The target is a CBS domain protein from Gammaproteobacteria.

Target sequence: MTSPKILVRDHMKSAAYTFAPTTSVEEVVKTLVKNKIIGAPVIDADKKLLGFITEQDCLKQILNDSYYCEDRQNAEDIMRSNPLSVSPNDDIMKLAENMTQKLPKIYPVVEEGRVIGLITRHEVLKALSLARVQVCSTK

Starting minibinder sequence: SSEVFAYLRKVRKDYEKGQAIALRSRGIVRRLLREIRSGKLGEREKERAIEHIRFLIRVFEALGADYDAERFKRKLNQ

Here is the predicted structure of the unmutated complex.
């Protein structure tokens, strides 16, 4: 028998911070830093996922010499296009495998194209830790 | 060419490479649009810039970056 599936929906967090495509990069950076969040989705008025921005993405842009000399940049200019996302019905174990590779460590949770939450490495580690205790205690 | 787009569809499977190409392509399109709007390009230079933007729109489509493809199509038609 396979182990019970651990679902993203049961461990995801709300997306407390989101950006419009027209949000300035300065405001994006301010929000990420002040609220100590590693990334957030860029969404349209219907909450459909347009892109995703991380602190690392912002850092790369700031260190680009042309950042200070170019026209004002917005979220849509630096965001990851067609970003990887997960379903609320996805298996946490599969997501954990992705997080140990060259893939994102934070994912928007998407249902019918709309962002309904976020899941980070922290939530995944917590879920896996709880599952390990359960398995070992039944042996 | 068709070889370039076959390559880009393959690169789409490599998430980080696809994101790097998309980011660079956005920068180029934004620069070309600024040059066209400046009024400083001759007609031949303007035609080449427009064709370059159209090529990059197809690059976005091949990468699955549909938001970028659609917004730059709109900006080019303005």
């Amino acid at each position: 028998m396979t182990s019970p599936k651990i679902l993203v929906r049961d461990h995801m967090k709300s997306a407390a911070y989101t950006f419009a495509p027209t949000t300035s990069v300065e405001e994006v950076v301010k929000t990420l830093v002040k609220n100590k969040i590693i990334g957030a989705p860029v969404i349209d008025a219907d909450k459909k996922l347009l892109g995703f921005i991380t602190e690392q993405d912002c850092l790369k842009q700031i260190l680009n010499d042309s950042y200070y000399c170019e026209d004002r940049q917005n979220a849509e200019d630096i965001m990851r296009s067609n970003p990887l996302s997960v379903s609320p019905n996805d298996d946490i174990m599969k997501l954990a495998e992705n997080m140990t590779q060259k893939l994102p460590k934070i994912y928007p949770v998407v249902e019918e194209g709309r962002v309904i939450g976020l899941i980070t490495r922290h939530e995944v580690l917590k879920a896996l830790s709880l599952a390990r205790v359960q398995v070992c205690s039944t042996k | 060419s068709s070889e370039v787009f076959a390559y880009l569809r393959k690169v789409r499977k490599d998430y980080e490479k696809g994101q790097a190409i998309a980011l660079r392509s956005r920068g180029i399109v934004r620069r070309l649009l600024r040059e066209i709007r400046s009024g400083k390009l001759g007609e031949r230079e303007k035609e080449r810039a427009i064709e370059h933007i159209r090529f990059l729109i197809r690059v976005f489509e091949a990468l699955g970056a549909d938001y970028d493809a659609e917004r730059f199509k709109r900006k080019l038609n303005q």

All structures and outcomes described here are computed predictions, not laboratory measurements.

The first candidate makes the substitution Q19L in the binder's first helix. The model predicts impaired binding relative to the template, meaning the best design so far, here the starting one. Leucine gives up glutamine's hydrogen-bonding amide, but neither design has a reliable position on the target, so contacts cannot explain the loss.

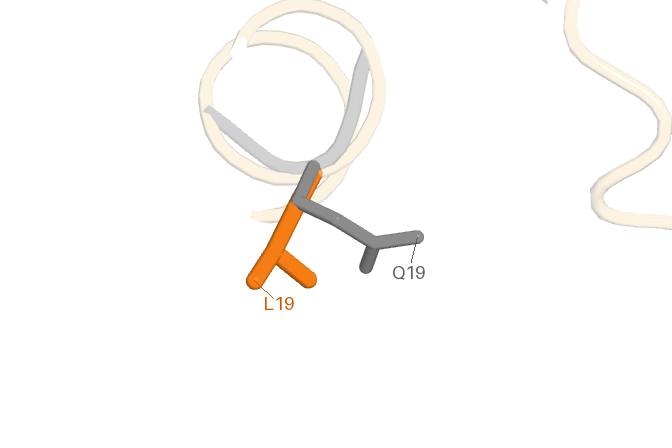
Q19L, with the old side chain gray and the new one orange; target residues, otherwise blue, are too distant to appear. In every panel, a dashed line is a polar contact in that particular model; the text goes by what most predictions agree on, which may be fewer bonds.

E16D, also in the first helix, likely leaves complex formation about the same. Aspartate keeps the negative charge on a side chain one carbon shorter. The binder's placement remains uncertain, and the template keeps E16.

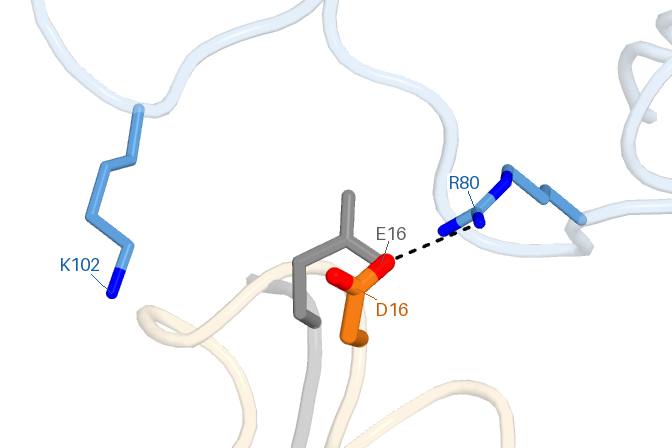
E16D with target residues R80 and K102.

The binder with Y15E is predicted to underperform the template. A large aromatic ring on the first helix gives way to a carboxylate, which is costly to bury. Lost packing surface is a possible cause, though there are no trustworthy contacts to confirm it.

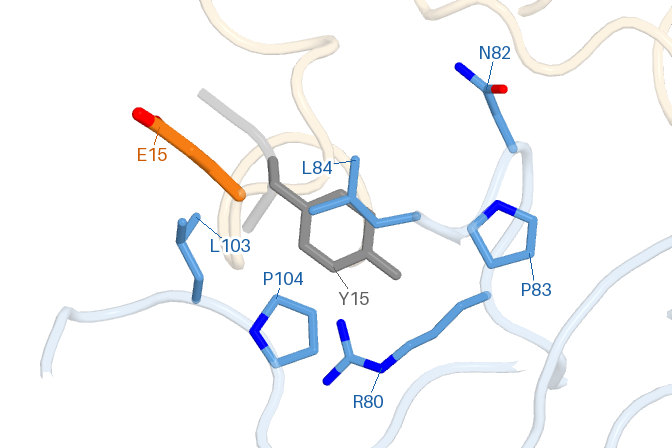
Y15E with target residues including P83, L84 and P104.

With L23T, the modelled interface is likely worse than the template's. Threonine is smaller, more polar and less suited to a helix than leucine. Any of these could matter in the first helix, and without a settled complex we cannot choose among them.

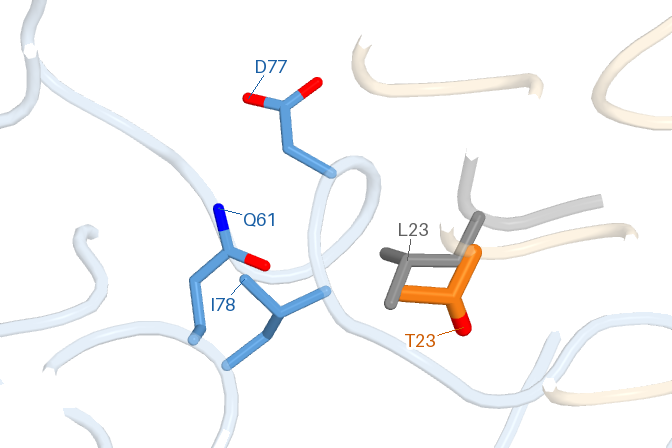
L23T with target residues Q61, D77 and I78.

For R30Q, the model predicts essentially unaltered binding. Removing this positive charge from the first helix leaves the binder's position unresolved, and R30 stays.

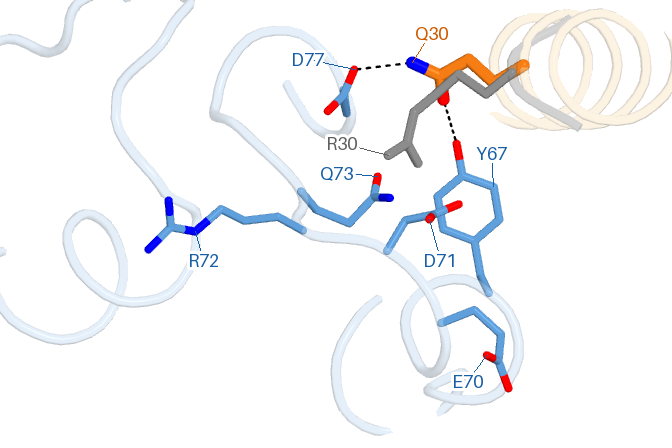
R30Q with target residues including E70, D71 and D77.

Together, Y15F, R26N, L63I and R71K likely disfavor complex formation. The first helix loses a hydroxyl and a charge, while the second and third each take a chemically similar residue. No dependable contacts emerge, and the loss cannot be assigned to one substitution.

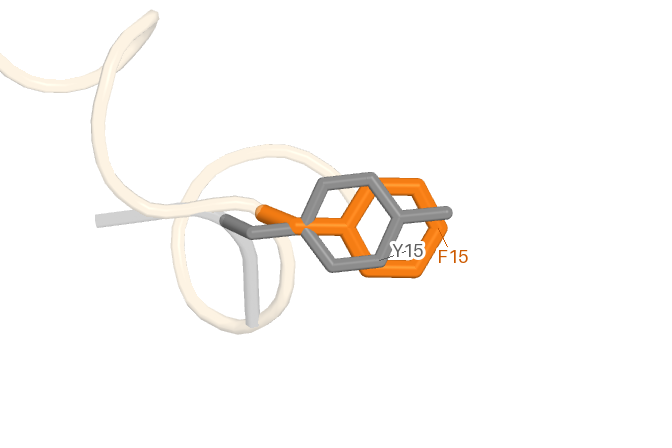
Y15F, with no target residue near enough to draw.

The binder with Y67L, in the third helix, is expected to fall short of the template. Leucine is hydrophobic but lacks tyrosine's flat ring and hydroxyl. Either may be useful here, although the complex is too uncertain to show how.

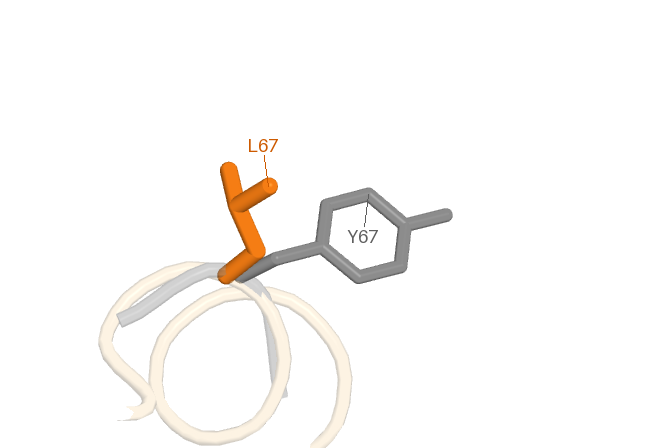
Y67L, with no target residue in drawing range.

Combining Y15M, R26Y, R30D and R71N gives a predicted interface that is likely worse than the template's. Replacing three arginines and adding an aspartate makes the binder considerably less positive, but with its placement still undefined, the cause remains open.

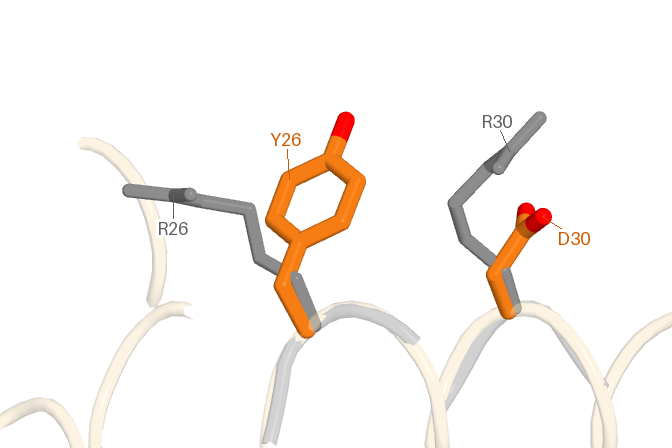
R26Y and R30D, with no target residue close enough to show.

For R26K, in the first helix, the model predicts greatly improved binding. Where the arginine version has no reliable placement, the binder now settles on a defined site. K26 hydrogen-bonds to the backbone of target E76 and M79, also bonds to target S81, and lies against target D77. Both side chains are positive, so shape is the probable difference: lysine's compact ammonium group may fit among closely spaced oxygens that cannot accommodate arginine's broad, flat guanidinium. This candidate becomes the template.

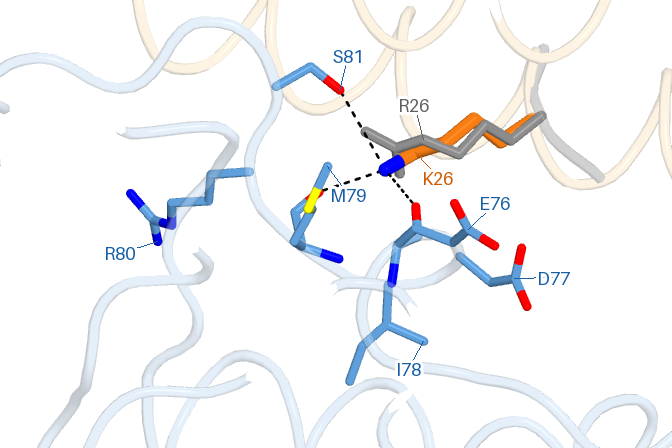
R26K with target residues including E76, D77, M79 and S81.

E35Q likely favors complex formation, and by a wide margin. This first-helix position makes no persistent contact with the target as either residue, so contacts do not explain the gain. Removing a negative charge might help the helix or the longer-range electrostatics. Q35 joins K26 in the template.

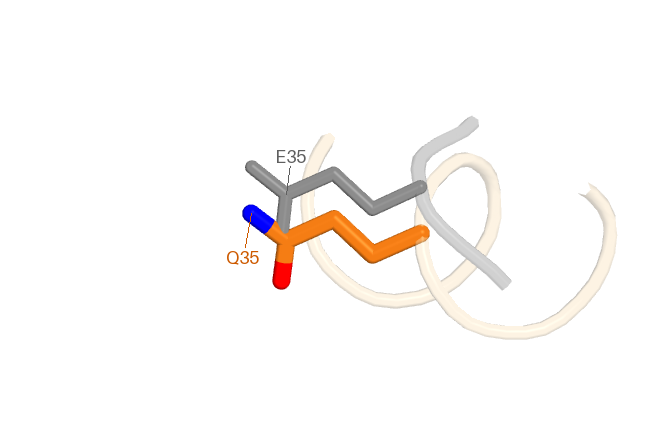
E35Q, with no target residue near enough to appear.

The binder with Q19Y, L63Y, Y67K and D68Y is predicted to fall far below the template. All four original residues engage the target. Q19 rests against target R80 and hydrogen-bonds to the backbone of target S81, the backbone of L63 bonds to target N82, and D68 bonds to target S81. Y67 packs against target L50 and M79 and hydrogen-bonds to target E76. The candidate has no dependable placement, plausibly because so much is disturbed at once.

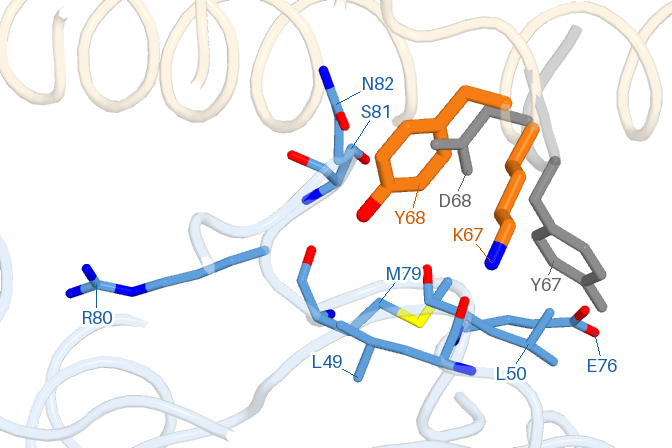
Y67K and D68Y with target residues including L50, E76, M79 and S81.

With S2E, R12A, K17A and A65M, the computed interface is likely worse than the template's. The three first-helix positions have no lasting target contact before or after. In a binder loop, A65 only grazes target S81 and N82, whereas M65 presses against that serine. Binder R34 gains contact with target D71, but the backbone hydrogen bond from binder L63 to target N82 disappears. The bulkier methionine may shift the loop, though its effect is not isolated.

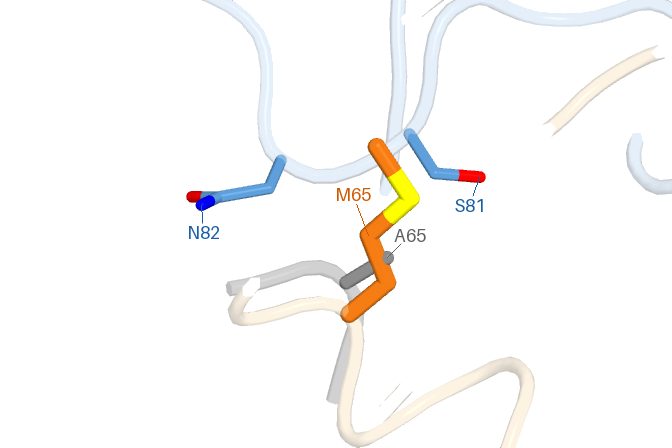
A65M with target residues S81 and N82.

For K26Y, the model predicts severely impaired binding. The template's lysine bonds to target S81 and the backbone of target E76 and M79; with tyrosine, the binder cannot be placed reliably. Since arginine also does poorly, the site appears to need a slender, flexible side chain with a small charged tip.

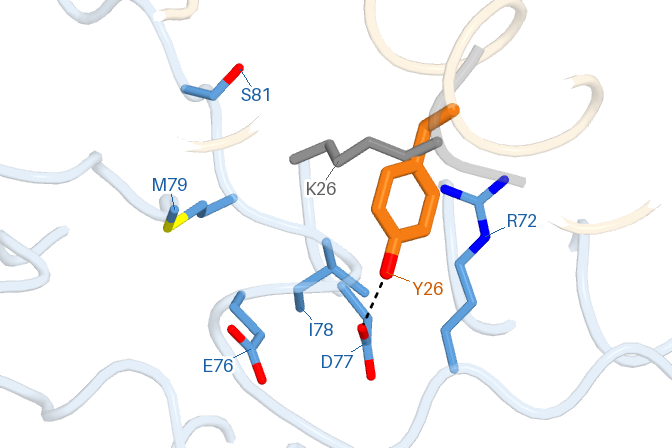
K26Y with target residues including E76, M79 and S81.

Q19K likely disfavors complex formation strongly. Glutamine lies along target R80 and bonds to the backbone of target S81, while lysine leaves the complex unresolved. A positive charge beside that arginine may be repelled, but neutral leucine also does worse in the starting design, suggesting that the amide itself matters.

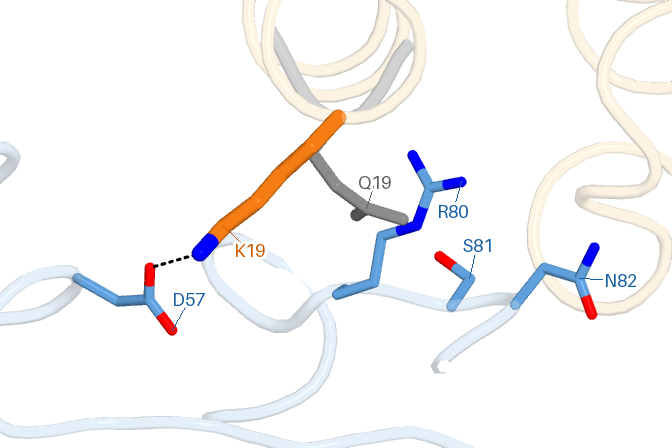
Q19K with target residues D57, R80, S81 and N82.

The binder with D68E, in the third helix, is predicted to roughly match the template. The longer acid keeps the hydrogen bond to target S81 and adds packing there. However, binder K26 loses its bond to that serine, and binder R71 loses its bond to the backbone of target E76. Gains and losses may cancel, and D68 stays.

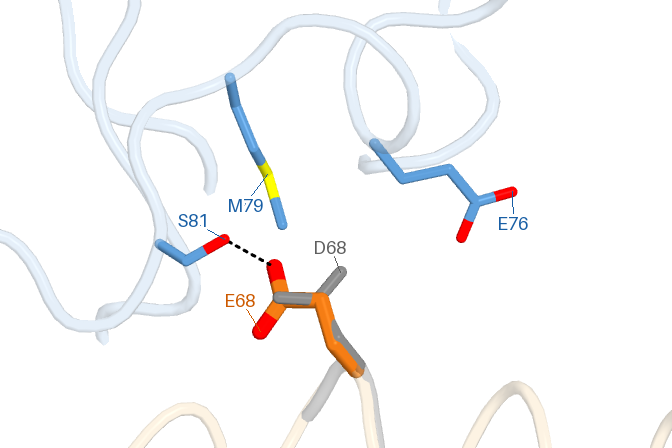
D68E with target residues E76, M79 and S81.

With R12E, A22S, Y67K and R71K, the modelled interface is likely much worse than the template's. Beforehand, R12 has no stable target contact and A22 just brushes target S81. The third helix has more to lose: Y67 covers target L50 and M79, and R71 forms salt bridges with target E76 and D77. Afterwards, the binder has no clear position. Y67K is a reasonable suspect, since it puts a charge by hydrophobic residues and appears in another large loss, but it is not tested alone.

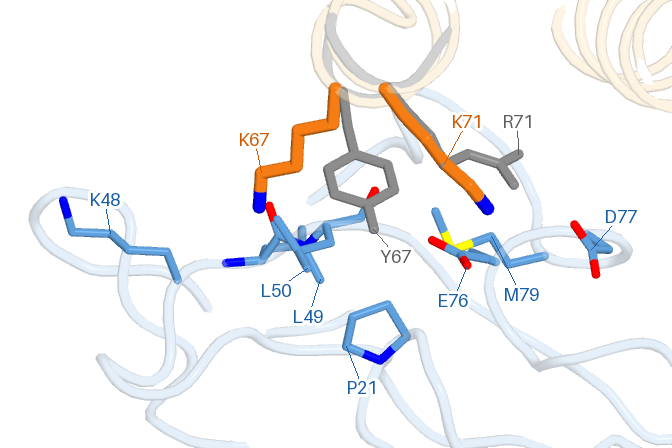
Y67K and R71K with target residues including L50, E76, D77 and M79.

The binder with R12A, K13E, R30L and V59S is predicted to outbind the template. Unlike the arginine it replaces, A12 packs against target K102 and L103. L30 gives up a salt bridge with target D77 but lies against both that residue and target D71. Positions 13 and 59 make no sustained target contact in either form. Elsewhere, binder F5 and L8 reach target Q101 and binder Y15 gains a hydrogen bond to the backbone of target L84, while binder R71 loses its bond to the backbone of target E76.

Smaller side chains may let the first helix lie closer to the target. No single substitution earns the credit, however, and R12A also occurs in a losing combination. All four enter the template.

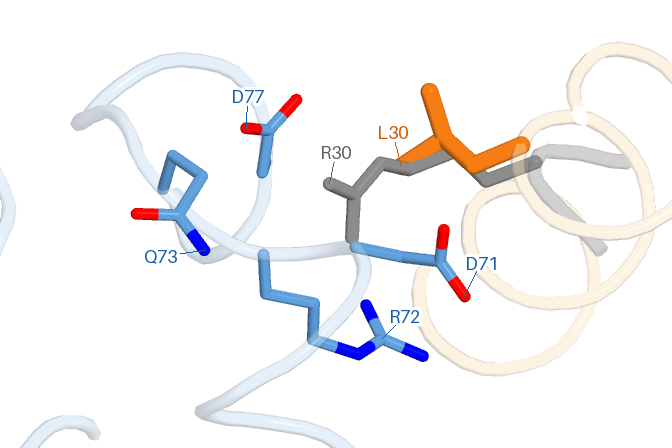
R30L with target residues D71, R72, Q73 and D77.

G64S, in a binder loop, likely disfavors complex formation to a large degree. Glycine only skims target N82, yet with serine the binder has no reliable placement. The loop may need backbone angles that glycine adopts easily, or there may be no room for a side chain.

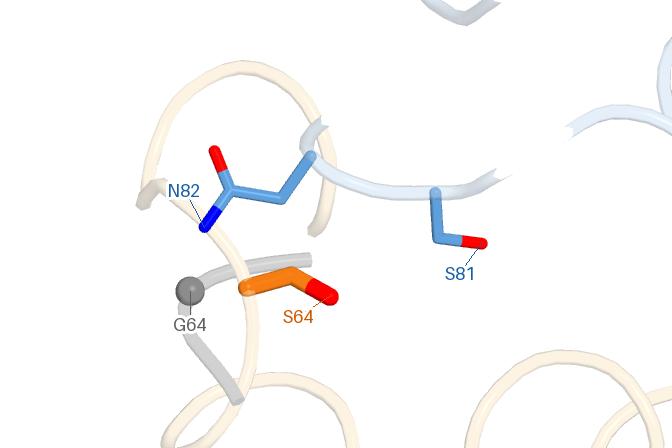
G64S with target residues S81 and N82.

The best design overall carries R12A, K13E, R26K, R30L, E35Q and V59S. It has a confidently modelled interface and is predicted to bind far better than the start.

Final sequence: SSEVFAYLRKVAEDYEKGQAIALRSKGIVLRLLRQIRSGKLGEREKERAIEHIRFLIRSFEALGADYDAERFKRKLNQ

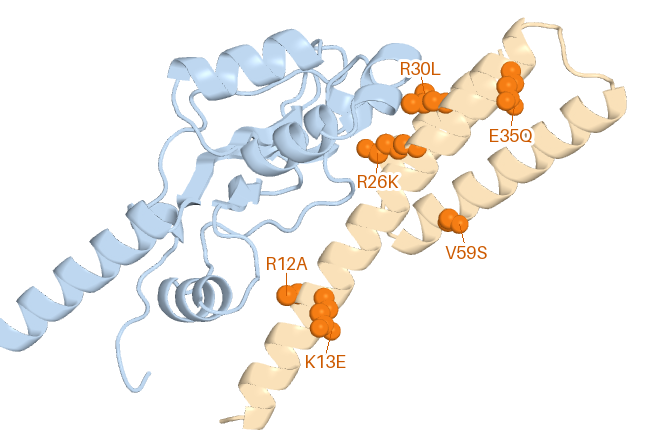
The whole final complex, with the target pale blue, the binder pale orange and side chains that differ from the start as orange spheres.

The predictions favor a binder that offers well-fitted hydrogen bonds to the target stretch from E76 to L84. Lysine at binder position 26 and glutamine at 19 have the clearest support. An acid of either length at 68 bonds to target S81, and the backbone of binder L63 bonds to target N82, with glycine preferred beside it at 64.

Around this polar center, the predictions favor tyrosine at 15, against target P83, L84 and P104, tyrosine at 67, against target P21, L50 and M79, and leucine at 23, against target R72 and I78. Binder F5, L8, A12 and L30 extend the packing, though the evidence for them comes as a group. Salt bridges pair binder E16 with target R80, binder R34 with target E70 and D71, and binder R71 with target E76 and D77. Glutamine is preferred over glutamate at 35 despite having no steady partner.

The choices the predictions discourage in the binder are arginine or tyrosine at 26, leucine or lysine at 19, glutamate at 15, threonine at 23, leucine at 67 and serine at 64.